# Fitting a helical minibinder to a phosphoesterase surface

The site on this Thermotogota phosphoesterase posed a problem of mixed chemistry. Its helices and loops set nonpolar side chains among acidic and basic ones, so a partner had to cover greasy surface without stranding charges away from water.

Target sequence: MVKKALVISDTHGSVESFEKIIDLTGDIDFIIHAGDYLYHGPRNRIPRGYDPAKLAESFKLFGDRLIGVKGNCDAEIDFMLMGVSELPAIRFINLNSKKLLVFHGHKPVESEDAVIIIKGHTHIHELCTYENRIIMNPGSPSLPKDGTPGTFGVIEFGDTVSLYIHDLNGRLIKKEGFK

Starting minibinder, 94 residues: GLDPEEMKALKAEIEKYIQKMRKIDKKYEKEVKAYAAKHGRKLSPDNEKYGKQFVDARYDVDDAAAAPIPESPKKLKEALERLEKARKNFKAAS

Modelled complex:
């Protein structure tokens, strides 16, 4: 059975951007979130549709289907409102016999055996193959720094693995895959 | 309009309030972790309410920091009072 993961990062409290992504993706099996859930810090631009308490409730409804790591803006109260444990800085995930590494990216992380590396932090989308590994940064749906209207990722796990980055207008920006 | 020295003083006041916000955040982080250690990870209805008020007040601080001078320092003071109140209420309900 094909499993479909929504891959997002740097949502920064924007419930509007999250709801748009859900409308665009339809059915998903789980969310991989690379950090910076609810808060963007002082002096940053206010994200579109900023409502951190409401976004926390939205994430809480996913329960165990939300798989995430701690970003540089995240506080313990954010995790408690989202109904999760304090999230680790680094997470390894095994899905359909594939090993994924997830981390936020504000501190460097190395792995020799992960085939998919998911990170965030830069607000700049990235999807490429490097040294037989796929590097994925979904960018930010709410505070993009890459000239897009905002972005998110999708991974489909079946007989092959397909990875996509879409913008918030629903357009496909990048695609990768492997057996 | 404000003269250059008044503008400089108001900008310094804004920086002071931003540092105060960071101290409140740091103190709250410890208090929330203490709550979790004592009561577990499920927030009581009151602590959930005050937690939501705190995360909303963080927005109010950011909005106030972006307000035009000379309004920003007054708005920051008011937002920080709400932030500190939410923190204290959370602690009292813990």
């Amino acid at each position: 059975m094909v499993k479909k993961a929504l891959v997002i990062s740097d949502t920064h409290g924007s419930v509007e951007s999250f709801e748009k992504i859900i409308d665009l993706t339809g059915d998903i099996d789980f969310i991989i979130h690379a950090g910076d859930y609810l808060y963007h810090g002082p002096r940053n631009r206010i994200p579109r549709g900023y409502d951190p308490a409401k976004l926390a409730e939205s994430f809480k409804l996913f329960g165990d289907r939300l798989i995430g790591v701690k970003g540089n803006c995240d506080a313990e109260i954010d995790f408690m409102l989202m109904g999760v444990s304090e999230l680790p800085a680094i997470r390894f995930i095994n899905l359909n016999s594939k090993k994924l590494l997830v981390f936020h990216g504000h501190k460097p992380v190395e792995s020799e055996d992960a085939v998919i590396i998911i990170k965030g932090h830069t607000h700049i989308h990235e999807l490429c193959t490097y040294e037989n590994r796929i590097i994925m940064n979904p960018g930010s749906p709410s505070l993009p720094k890459d000239g897009t209207p905002g972005t998110f990722g999708v991974i489909e796990f079946g007989d092959t693995v397909s990875l996509y980055i879409h913008d918030l207008n629903g357009r496909l920006i990048k695609k990768e895959g492997f057996k | 309009g404000l003269d250059p020295e008044e503008m400089k003083a108001l900008k310094a006041e804004i920086e002071k309030y931003i540092q105060k916000m960071r101290k409140i955040d740091k103190k709250y982080e410890k208090e929330v972790k203490a709550y979790a250690a004592k009561h577990g990870r499920k927030l009581s209805p009151d602590n959930e309410k005050y937690g939501k008020q705190f995360v909303d007040a963080r927005y109010d601080v950011d909005d106030a920091a972006a307000a035009p001078i000379p309004e920003s320092p007054k708005k920051l003071k008011e937002a920080l009072e709400r932030l500190e109140k939410a923190r204290k209420n959370f602690k009292a309900a813990s």

Each round compared one replacement with the parent, meaning the best design up to that point. Structures and effects on binding alike were computed, so they are plausible estimates rather than measurements.

## The nonpolar patch and its rim

Round 1 tested V55A in the binder's second helix, where the valine rested against target P52, A53 and L81. Carrying V55A, the binder was predicted to be severely impaired relative to the parent. No reliable bound arrangement emerged. Removing two methyl groups probably left a gap against these nonpolar residues, and the valine was kept.

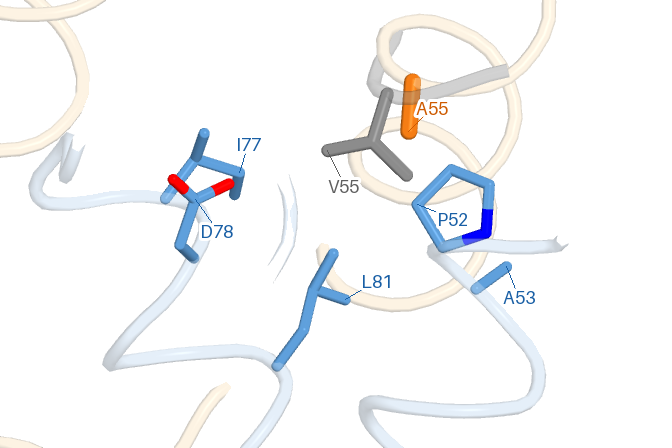
V55A laid onto the parent's pose beside target P52, A53, I77, D78 and L81, with the old side chain gray, the new one orange and target residues blue. Dashes in these pictures mark polar contacts in a single prediction; the discussion ignores those that don't recur across predictions.

Round 2 made R41K in a binder loop. The arginine formed a salt bridge with target E76, touched M80 and S85, and hydrogen-bonded to the backbone of V84. With R41K, the binder was expected to bind about as tightly. Lysine kept the salt bridge and found the backbone of target S85, suggesting that either long cation could serve. The parent retained arginine.

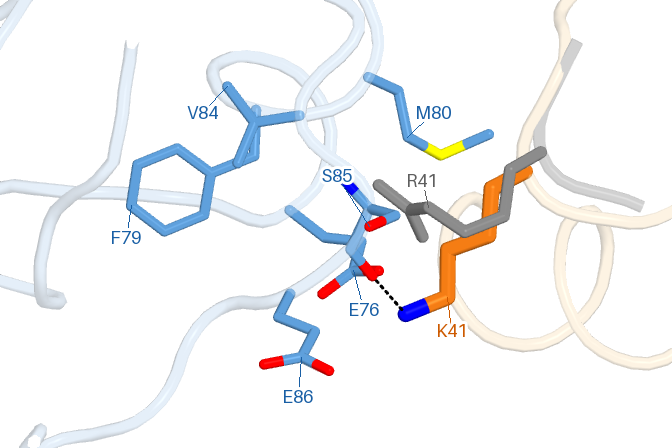
R41K with target E76, F79, M80, V84, S85 and E86.

Round 3 introduced F90K in the binder's third helix, whose phenylalanine lay against target I77. Should F90K be made, the prediction ran, recognition would deteriorate sharply. The variant could not be placed with confidence and was dropped. A charged amine was presumably a poor substitute for an aromatic ring beside isoleucine.

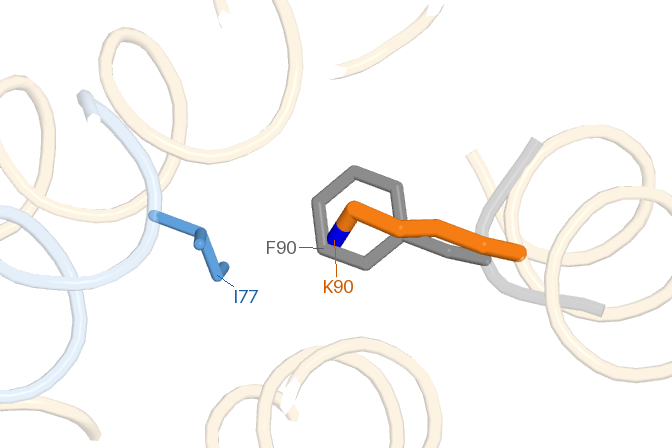
F90K laid onto the parent's pose, with target I77.

Round 4 returned to the binder valine facing target P52, A53 and L81, with V55L. Were the binder to take on V55L, the computed result would be a large loss of binding. Again there was no dependable complex, and valine stayed. Since both a smaller and a larger nonpolar residue fared badly, this position seemed to demand a particular shape.

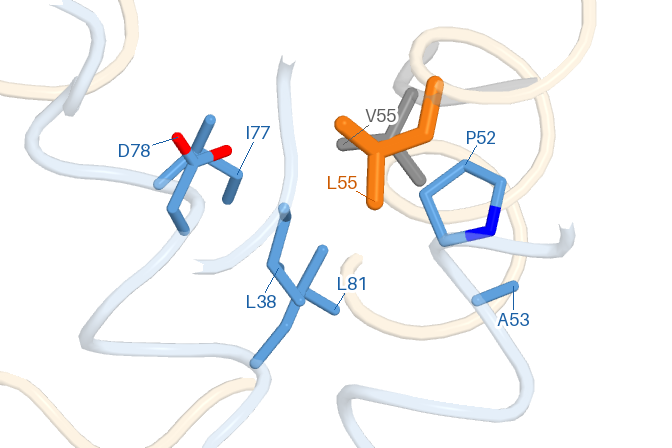
V55L among target L38, P52, A53, I77, D78 and L81.

## The periphery

Round 5 tried P4S near the binder's amino terminus, where proline made no lasting contact with the target. Carrying P4S, the binder was essentially unchanged in modelled binding. Serine found no steady partner either, as would suit a position outside the interface, and it was not adopted.

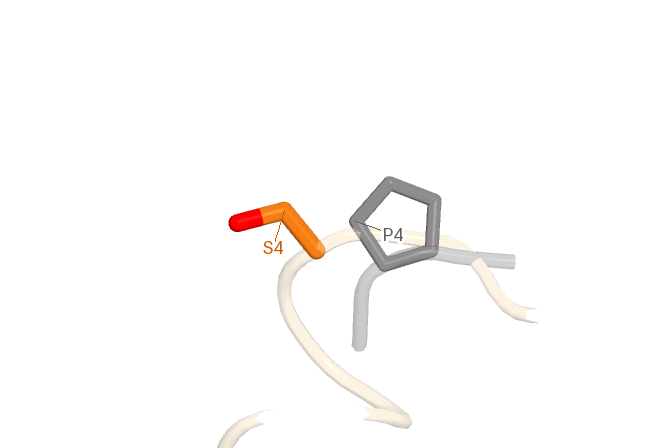
P4S, with no target residue near enough to be drawn.

In round 6, E48D shortened a glutamate of the binder's second helix that paired with target K60. With E48D, the binder was expected to bind far less tightly. Aspartate only grazed target K60 and L81. Elsewhere, binder I18 and M21 came off target P42, and binder E29 left target A75. Those scattered losses suggested that a carboxylate held closer to the backbone disturbed the binder's seating, beyond any effect on one salt bridge. Glutamate remained.

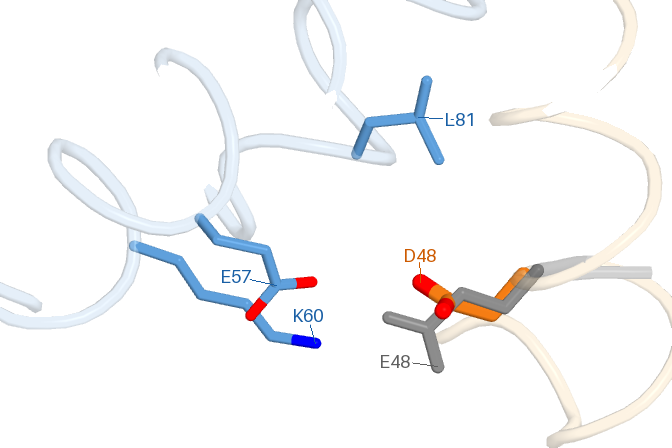
E48D with target E57, K60 and L81.

Round 7 reversed a charge on the same helix with D63R, at an aspartate that had no consistent target contact. Should D63R be made, recognition was predicted to improve. The arginine merely brushed target I46, while binder Y59 lost its contact with that residue, so the contacts did not explain the gain. Removing a negative charge next to binder D62 may have helped. D63R entered the parent.

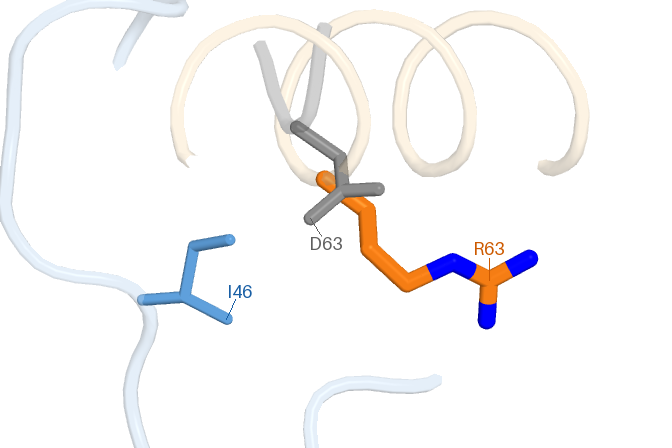
D63R beside target I46.

## Around the target's acidic residues

Round 8 tested R58I. This arginine in the binder's second helix leaned on target Y39 and formed a salt bridge with target D78. Were the binder to take on R58I, the predicted result would be a heavy loss of binding. Isoleucine still touched Y39 but had no charge to offer D78. Binder Y59 and D62 gained contacts with target I46 and Y39, respectively, while binder E15, M21 and V55 lost theirs with target R43, P42 and A53. The arginine's reach and charge probably helped hold the interface in register, and it was retained.

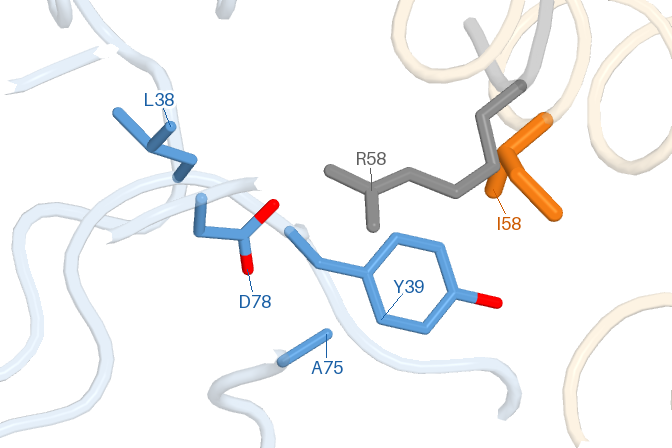
R58I with target L38, Y39, A75 and D78.

Round 9 placed E29Y in the binder's first helix. The glutamate lay against target A75 and E76 and hydrogen-bonded to the E76 backbone, although this brought two negative charges close. Carrying E29Y, the binder was modelled as greatly impaired relative to the parent. No trustworthy pose was obtained, and the replacement was discarded. The backbone hydrogen bond may have outweighed the repulsion, or the ring may simply have been too bulky.

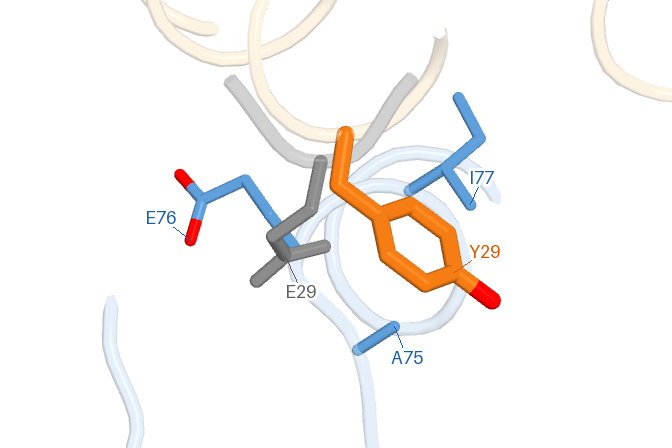
E29Y against target A75, E76 and I77.

## The target loop from Y39 to Y50

Round 10 made R22E, also in the binder's first helix, where the arginine was in glancing contact with target R43. With R22E, the binder was expected to bind more tightly. The glutamate formed a salt bridge with R43, and binder D62 gained contact with target G41. Turning a meeting of like charges into an attractive pair was the likely benefit. R22E joined D63R in the parent.

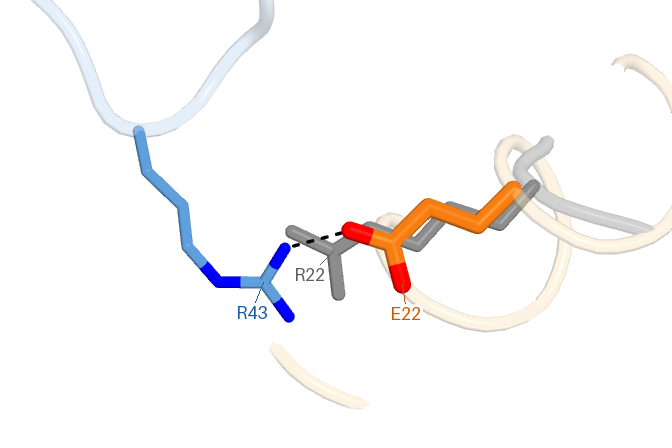
R22E beside target R43.

Round 11 used D62G to remove a side chain of the binder's second helix that sat against target G41 and P42. Should D62G be made, recognition was computed to deteriorate. Glycine scarcely reached target H40 and I46. New contacts appeared elsewhere, including salt bridges from binder E29 and K33 to target K70 and E86, but binder I18, E48 and K52 lost contacts with target P42, K60 and E57. Glycine probably gave up the fit against the loop and may also have loosened the helix. Aspartate stayed.

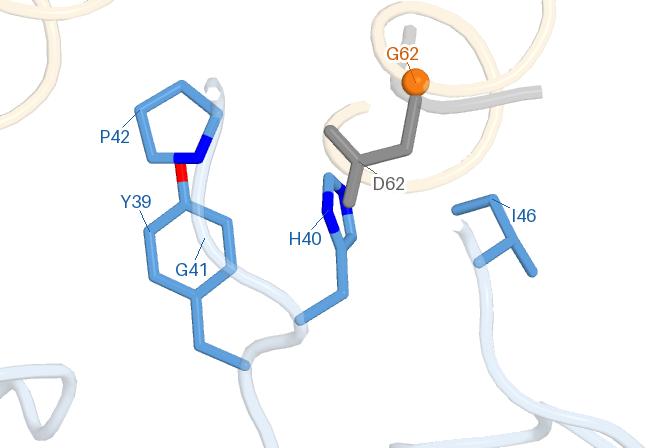
D62G with target Y39, H40, G41, P42 and I46.

Round 12 tried Y59A one helical turn away. The binder tyrosine contacted target Y50 and P52, and its backbone hydrogen-bonded to Y50. Were the binder to take on Y59A, the modelled result would be an improvement in binding. Alanine still touched both residues. Binder D62 now lay against target Y50 and hydrogen-bonded to it, and binder R63 bonded to its backbone, although binder R41 lost contacts with target V84 and S85, as did binder K52 with target A53. Removing the ring apparently let its neighbours approach the loop. Y59A was carried forward.

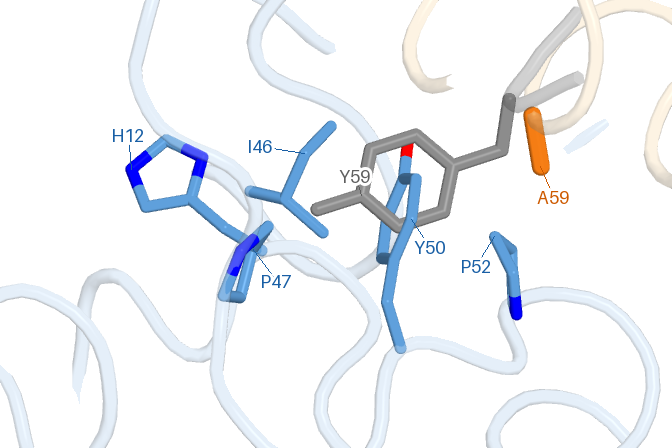
Y59A with target H12, I46, P47, Y50 and P52.

## Across the target's helices and loop

Round 13 tested V32M in the binder's first helix, where valine met target E76 and I77. Carrying V32M, the binder was about level with the parent in predicted binding. Methionine also reached target M80, and binder R41 and V55 picked up target S85 and I77, but binder L43 and F90 lost touch with target L81 and I77. The gains and losses seemed to cancel, and the parent stood.

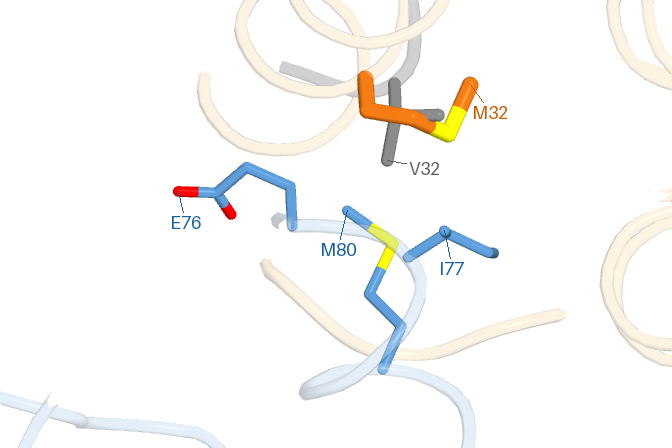
V32M with target E76, I77 and M80.

Round 14 made E48V, replacing the binder glutamate that paired with target K60 but also sat near the like charge of target E57. With E48V, the binder was expected to bind roughly as tightly. Valine only skimmed target L81, which binder L43 no longer touched, while binder R41 gained contact with target S85 and E86. The salt bridge thus looked dispensable in this parent, perhaps because the repulsion left with it, whereas aspartate had kept the charge without the pairing. The replacement was not retained.

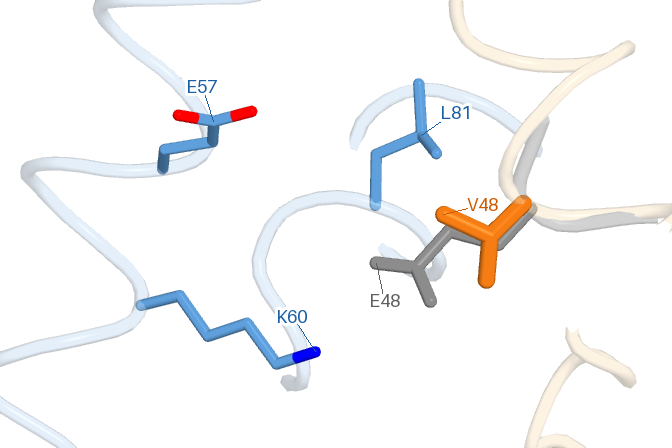
E48V with target E57, K60 and L81.

Round 15 introduced M21F in the binder's first helix, where methionine rested on target P42. Should M21F be made, recognition was predicted to continue much as before. The ring touched both P42 and target Y39, and binder D62 also met Y39 and hydrogen-bonded to it. Why these additions brought no clear gain was not evident, and methionine was kept.

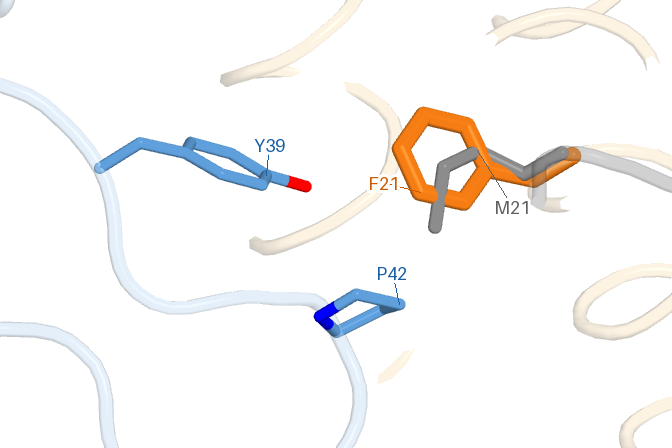
M21F with target Y39 and P42.

## The interface as a whole

The best design of the series carried R22E+Y59A+D63R. It ranked far above the start in predicted binding, and its interface was modelled with confidence.

Final sequence: GLDPEEMKALKAEIEKYIQKMEKIDKKYEKEVKAYAAKHGRKLSPDNEKYGKQFVDARADVDRAAAAPIPESPKKLKEALERLEKARKNFKAAS

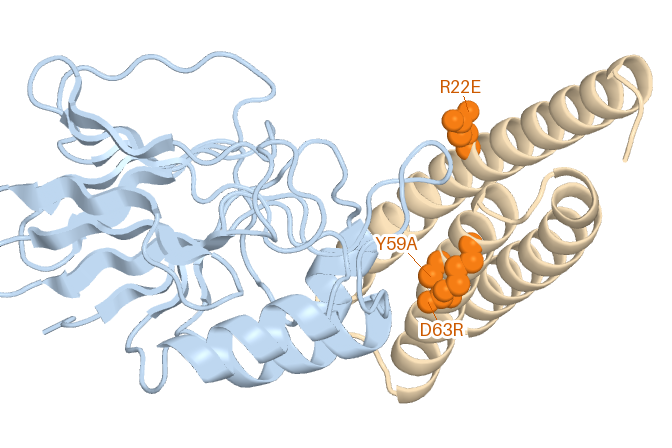
The final complex, with the target pale blue, the binder pale orange and the side chains of R22E+Y59A+D63R as orange spheres.

The predictions favored a closely fitted nonpolar centre, with binder V55 against target P52, A53 and L81, and binder F90 against target I77. Around it they favored specific polar partners: an arginine at binder position 58 for target D78, a glutamate at 29 for the backbone of target E76, and a glutamate at 22 for target R43. Near target Y50, they preferred a small side chain at binder position 59, alongside aspartate at 62 and arginine at 63.

There was latitude on the binder for lysine at 41, methionine at 32, valine at 48 and phenylalanine at 21, though added contacts alone did not ensure better predicted binding. The changes to avoid were shrinking or enlarging V55, putting lysine at 90, exchanging R58 or E29 for isoleucine or tyrosine respectively, shortening E48 to aspartate, and stripping D62 to glycine.